The target was the anti-anti-sigma factor from Azoarcus.

Target sequence: MSHPADTDQPDAEDRLRVALTGDVDIYAAETLKAQLLDQLLRTRVLELDLAEVSLIDTAGMQILVLLKRTAEREGRELRLSQHSATAAEAIQFLGLGPFFGDPLPIQPQWT

Starting nanobody (VHH), numbered sequentially along the chain and not by an antibody scheme: DVQLQASGGGSVQAGGSLRLSCVASQNIASLGAVGWYRQVPGSQRERVALIWDGEATYAGSVEGRFTISRDNAKNSIYLQMNNLKPEDSAVYYCRAGDRRFYWGQGTQVTVSS

The two are predicted to dock like this:
Amino acid sequence: MSHPADTDQPDAEDRLRVALTGDVDIYAAETLKAQLLDQLLRTRVLELDLAEVSLIDTAGMQILVLLKRTAEREGRELRLSQHSATAAEAIQFLGLGPFFGDPLPIQPQWT
Amino acid sequence: DVQLQASGGGSVQAGGSLRLSCVASQNIASLGAVGWYRQVPGSQRERVALIWDGEATYAGSVEGRFTISRDNAKNSIYLQMNNLKPEDSAVYYCRAGDRRFYWGQGTQVTVSS
């Protein structure tokens, strides 16, 4: 046991919040995919805070889609929150708002 | 920045066909997403067709009648529109990107009964 609370609290991992920062793109993709899948499978609810996402390309979006599909298959929950303008625009462009189900800020160029 | 130039709009009778083209100013072969949108005056732009993650998807109202395609060698995105209906009348816009997403200029499609 690395820490008594960690061993005594398996339900303390029912919710994890992870901040994504900077570029969520093809160059970060393999490392980020491995990390986020591991975290998703260790918790009932994984919340990804997108406030500090400065760029997300289509490879980055594929990782978020993979996480969502994996959560549904494994009976877990993925939540996206605090979307940066860039992250919200990518989700809206790809038509993934209903797929993810999280609230998105409204972009002026979409009205 | 990527510039997108859409063309191929025009007037057609219901039941007719049109093919829209969109040419990018630089190579988009590595881009992950390309799509077509349309706007009727007084409404928001709506997605009509999208190629992303190796798949083409369509709005329900156009499925089976419209086909999106891309030709990376020509830096071009196409929308083949068959069996056109008056409700397909709109300004059509292409959009494409990977890290950033760019709009093309609109091209008017008018379908008369």

Every structure and outcome below reflects how a computational model saw the interface, and none was measured in a laboratory.

The first variant combined D53->F in CDR2 with D98->G in CDR3 and was a poorer predicted binder than the starting design. The binder's D53 had been hydrogen-bonded to target Q62, while its D98 had been hydrogen-bonded to target T58, including the backbone, despite lying near the like-charged target D57. Neither phenylalanine nor glycine has a side chain that can make such bonds, which may explain the result. The variant could not be placed reliably on the target, and the two effects could not be separated. The starting design remained the current lead.

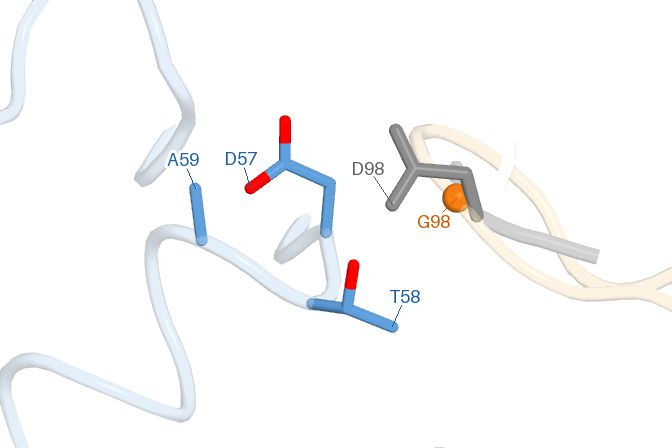
D98->G beside target D57, T58 and A59, with the old side chain in gray, the new one in orange and target residues in blue. The close-ups each come from a single predicted structure, whose polar contacts are dashed; only those that persist from model to model count as bonds in the text.

Pairing W52->Y in CDR2 with F101->N in CDR3 was predicted to impair binding. In the current lead, W52 lay across target T58, M61, Q62, V65, L94 and L96, and F101 rested against target T58, A90 and F93. Both replacements were smaller and more polar, so they plausibly covered this largely nonpolar surface less well. No dependable pose emerged to show which mattered more, and neither was kept.

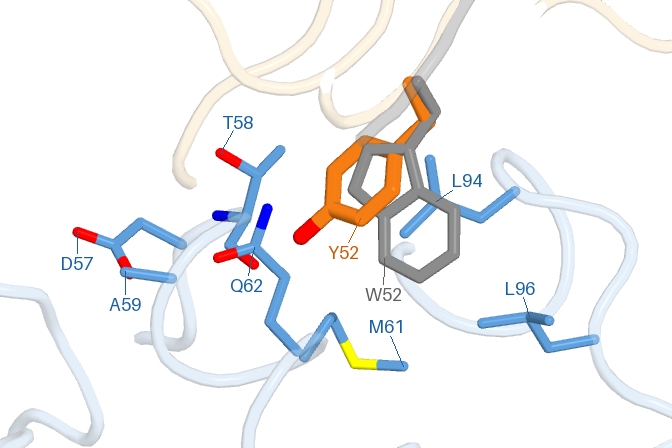
W52->Y near target T58, M61, Q62, L94 and L96, with the variant laid onto the earlier design's pose.

The CDR3 mutation R95->V left predicted binding about the same. The arginine had formed a salt bridge with target E89 and leaned against target F93 and W110, whereas valine reached only F93. The binder's Y37 also lost contact with target W110, and its F101 with target T58. These losses had little apparent cost, suggesting that the salt bridge contributed little, as is common for ion pairs that compete with water. The current lead was unchanged.

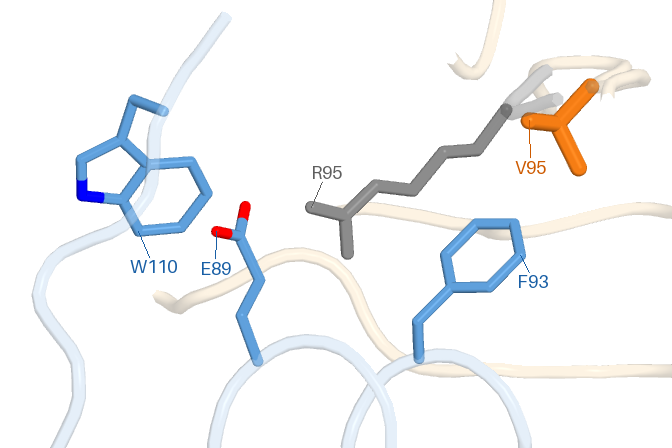
R95->V with target E89, F93 and W110.

G97->W, also in CDR3, was expected to enhance affinity. Glycine had only grazed target T58, but the tryptophan settled among target I56, D57, T58, A90, F93 and L94. Its broad ring probably filled space that had been empty, shielding nonpolar surface from water. Elsewhere, the binder's R45 gained contact with target W110 and its F101 with target E89, while its D98 and F101 no longer pressed against target T58. This variant became the current lead.

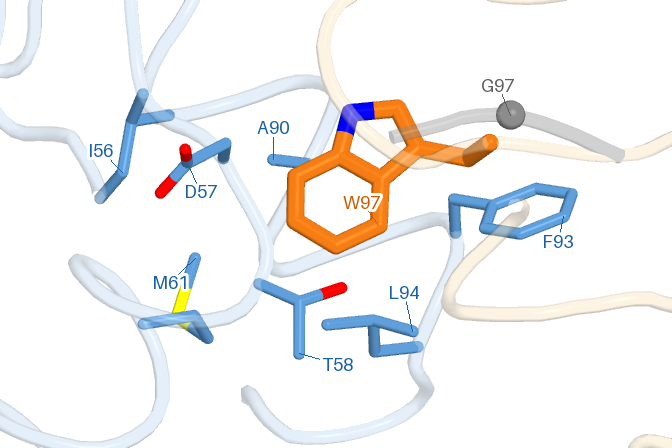
G97->W among target I56, D57, T58, M61, A90, F93 and L94.

With F101->D in CDR3, the modelled interface deteriorated. The phenylalanine had lain against target E89, A90 and F93, and the aspartate made no lasting contact with the target. A short, negative side chain was probably a poor match for a site made of an aromatic ring, an alanine and another acid. The binder's W97 picked up target M61, but its R45 lost target W110. The mutation was discarded.

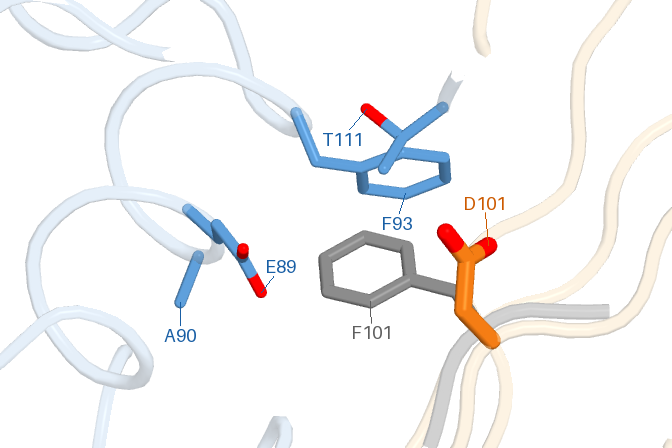
F101->D near target E89, A90, F93 and T111.

Predicted affinity was essentially unchanged by R95->H. Like valine, histidine kept the contact with target F93 and gave up both the salt bridge to target E89 and the contact with target W110. This again suggested that the long reach of arginine was dispensable, and the current lead was retained.

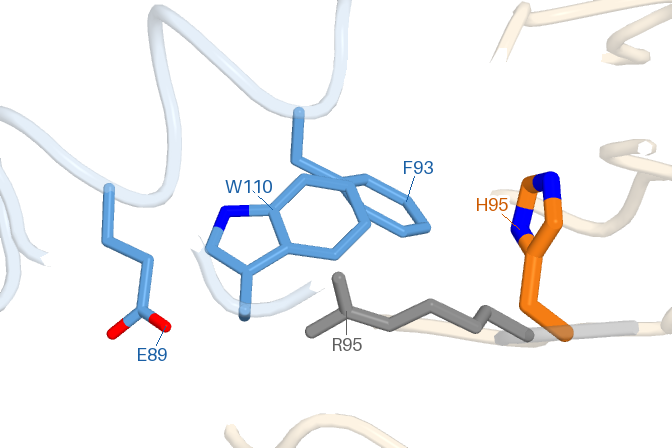
R95->H with target E89, F93 and W110.

A variant carrying G32->T in CDR1 and W97->E in CDR3 was predicted to bind much more weakly. The binder's G32 had made only glancing contact with target T58, whereas its W97 had occupied the site between target I56 and F93. Glutamate would remove the ring and bring a negative charge to mostly nonpolar surroundings near target D57. That was a likely cause, although the model found no convincing pose and an effect of the threonine could not be excluded. Both mutations were dropped.

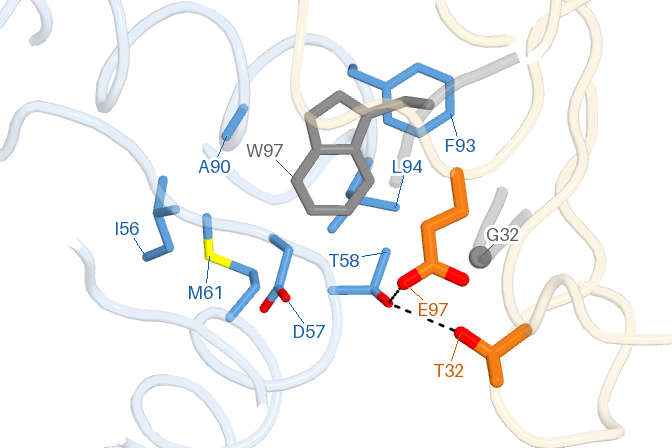
W97->E and G32->T near target I56, D57, T58, A90, F93 and L94.

On its own, G32->D made no appreciable difference to predicted binding. Where glycine had scarcely reached target T58, aspartate lay against it and formed a hydrogen bond. At the same time, the binder's R99 lost a salt bridge with target D57. The gain and the loss may have cancelled, or both may have been minor. Position 32 evidently had room for a small side chain, but the current lead kept its glycine.

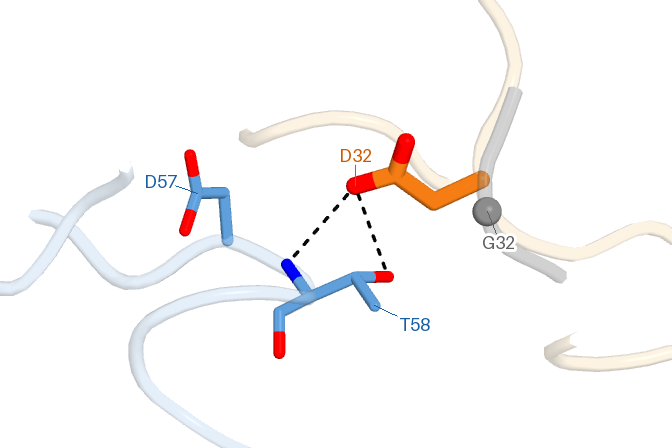
G32->D beside target D57 and T58.

The charge reversal R95->E gave a comparable predicted binder. The salt bridge to target E89 and the contact with target W110 disappeared, and the glutamate only brushed target F93. The binder's Y37 also lost its hydrogen bond to the backbone of target F93. Since even an acid was tolerated, charge at position 95 appeared to matter little. The mutation was not adopted.

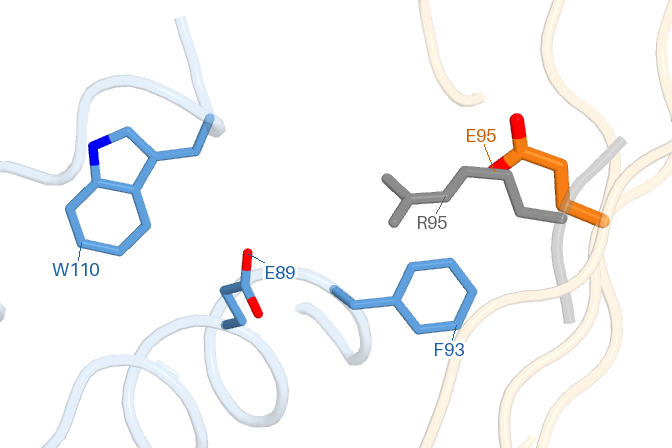
R95->E with target E89, F93 and W110.

When L50->I in CDR2 was combined with R95->K, the modelled interface neither improved nor deteriorated. Leucine had touched target F93 and L94, and isoleucine kept only F93. Lysine also contacted only target F93, without reproducing the salt bridge to target E89 despite its positive charge. The binder's framework residue R47 gained contact with target G95. Both mutations preserved the general character of the side chain, which may explain why the pair was tolerated. The current lead stayed in place.

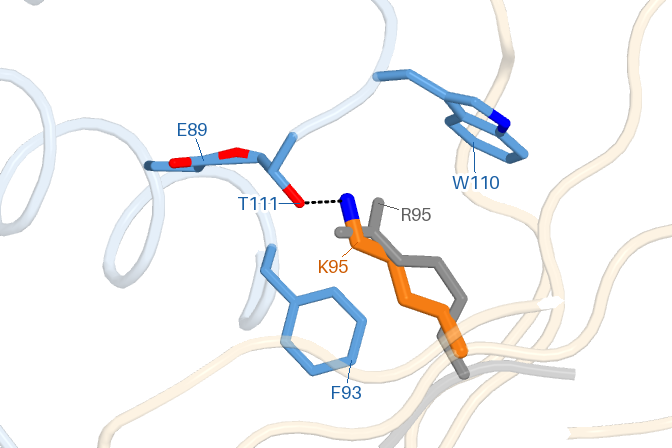
R95->K near target E89, F93, W110 and T111.

Together, D53->L and W97->G were expected to reduce affinity sharply. Leucine lay against target Q62 but could not form the hydrogen bond that aspartate had made to it. Glycine vacated the tryptophan's site and was left with a slight touch on target T58, with which the binder's F101 regained contact. Because introducing W97 alone had been favorable, its removal probably accounted for much of the decline, though the leucine may have added to it. Neither mutation was retained.

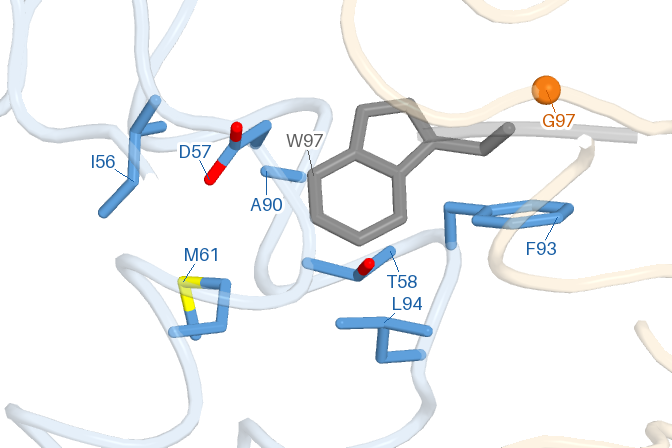
W97->G among target I56, D57, T58, M61, A90, F93 and L94.

The single CDR2 mutation L50->H was predicted to impair binding. Histidine stayed against target L94 and formed a hydrogen bond to its backbone, but it lost the contact that leucine had made with target F93. Given that isoleucine had been tolerated, this site appeared to prefer an aliphatic side chain, and the new bond may not have repaid the cost of partly burying a polar ring. The current lead kept L50.

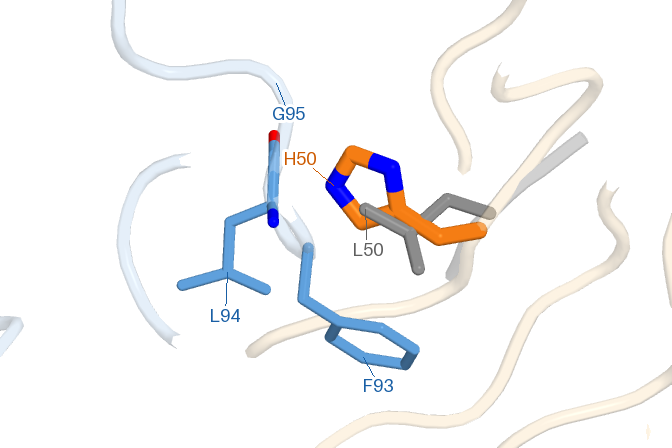
L50->H near target F93, L94 and G95.

The CDR3 pair R95->W and W97->R produced a far poorer predicted binder. It exchanged the arginine beside target E89, F93 and W110 with the tryptophan that lay against target I56, A90, F93 and L94, and the resulting complex could not be modelled with confidence. Position 95 had accepted several substitutions, so placing a charge in the largely nonpolar site of W97 was the more likely cause. Crowding by the bulky W95 remained possible. The variant was set aside.

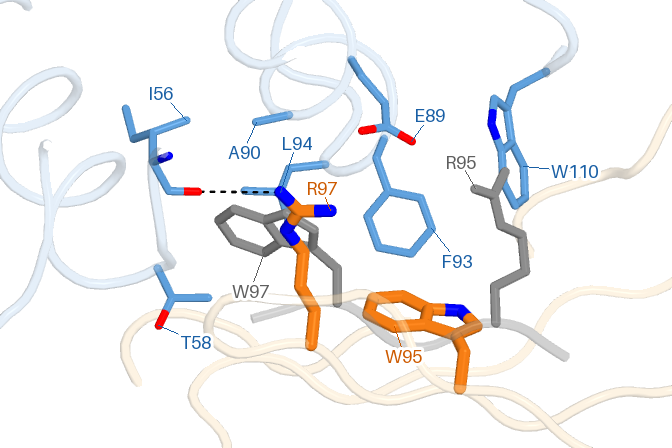
W97->R and R95->W near target I56, T58, E89, A90, F93 and W110.

With the adjacent CDR2 mutations D53->I and G54->D, the nanobody was predicted to bind more tightly. Isoleucine exchanged the hydrogen bond to target Q62 for close contact with both Q62 and target T58, plausibly covering more of the helix. Position 54 had no persistent target contact as either glycine or aspartate, so the contacts did not explain any part it played. Phenylalanine and leucine at position 53 had appeared in poorer variants, but each with a different second mutation, so no preference at this position was established. Both mutations were carried into the new current lead.

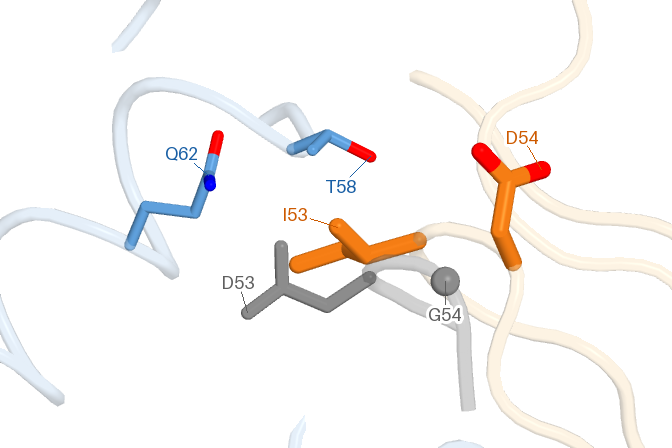
D53->I and G54->D near target T58 and Q62.

The modelled interface improved with W52->M and T57->V, both in CDR2. The tryptophan had been hydrogen-bonded to target T58 and had also touched target M61, Q62, L94 and L96. Methionine lay along target T58, M61, Q62 and V65, losing the hydrogen bond and both leucines. The binder's V57 reached target F99, whereas its T57 had made no consistent contact.

The binder also shifted. Its A33 and Y37 left target F93 for L94, with Y37 now hydrogen-bonded to the L94 backbone, and the A33 backbone gained a hydrogen bond to target T58. A flexible, nonpolar methionine may have allowed a closer fit than an aromatic ring, while valine added a hydrophobic contact, but neither was tested alone. This variant became the current lead.

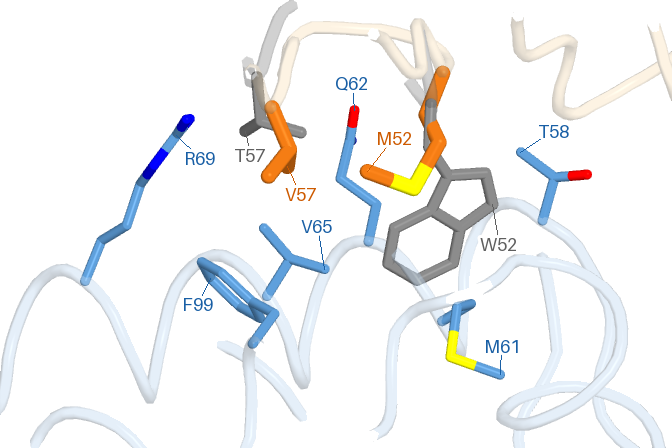
W52->M and T57->V near target T58, M61, Q62, V65, R69 and F99, with the old binder laid onto the new pose.

Combining A33->Y in CDR1 with D98->E in CDR3 was predicted to impair binding severely. The small A33 had sat against target L94 with its backbone hydrogen-bonded to target T58, leaving what was probably too little room for tyrosine. The longer glutamate may also have disrupted the hydrogen bonds from D98 to target T58 while keeping a negative charge near target D57. With no trustworthy pose, these explanations could not be distinguished, and both mutations were rejected.

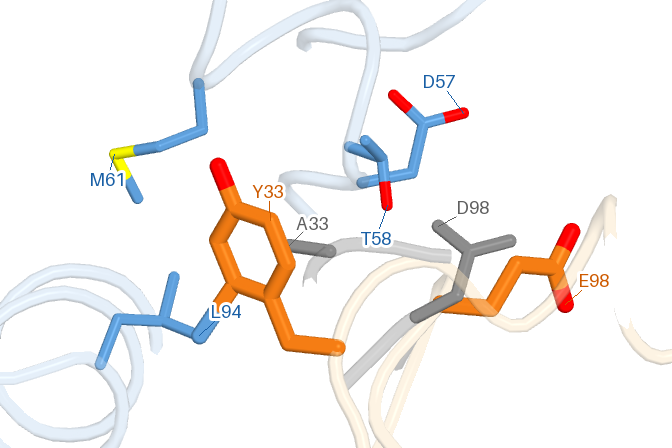
A33->Y and D98->E near target D57, T58, M61 and L94.

The best design overall carried W52->M, D53->I, G54->D, T57->V and G97->W. It was a far better predicted binder than the starting nanobody, and its interface was modelled with confidence.

Final sequence: DVQLQASGGGSVQAGGSLRLSCVASQNIASLGAVGWYRQVPGSQRERVALIMIDEAVYAGSVEGRFTISRDNAKNSIYLQMNNLKPEDSAVYYCRAWDRRFYWGQGTQVTVSS

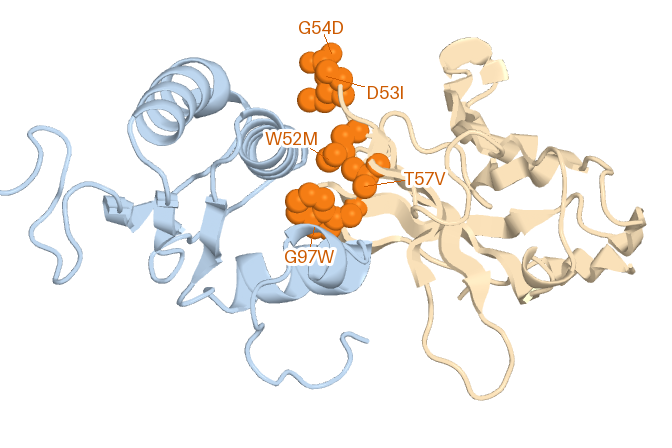
The whole final complex, with the target in pale blue, the binder in pale orange and the side chains that differ from the start as orange spheres.

For this target, the predictions favored nonpolar coverage of the helical surface formed by T58, M61, Q62, V65, A90, F93 and L94. The clearest preferences were for a large aromatic side chain at binder position 97, where tryptophan filled the space between target I56, T58, M61, A90, F93 and L94, and for phenylalanine over aspartate at binder position 101, beside target F93. An aliphatic residue suited binder position 50, next to target L94 and L96. The binder's M52, I53 and V57 extended this coverage to target A59, V65 and F99, although each was supported only as part of a pair.

Polar contacts surrounded this core in the final model. The binder's D98 and the backbones of its A33 and W97 were hydrogen-bonded to target T58, and its Y37 and R47 to the backbones of target L94 and G95. The binder's CDR2 residues 53 to 56 bonded to target Q62 and R69, with D54 now engaging Q62 and E55 forming a salt bridge with R69. Binder position 95 accepted nonpolar, polar and charged side chains, and position 32 accepted aspartate without a predicted gain.

The predictions disfavored an acid at binder position 101, histidine at position 50, and every variant that replaced W97 with glycine or a charged residue. On the weaker evidence of paired mutations, they also favored keeping A33 small and D98 intact.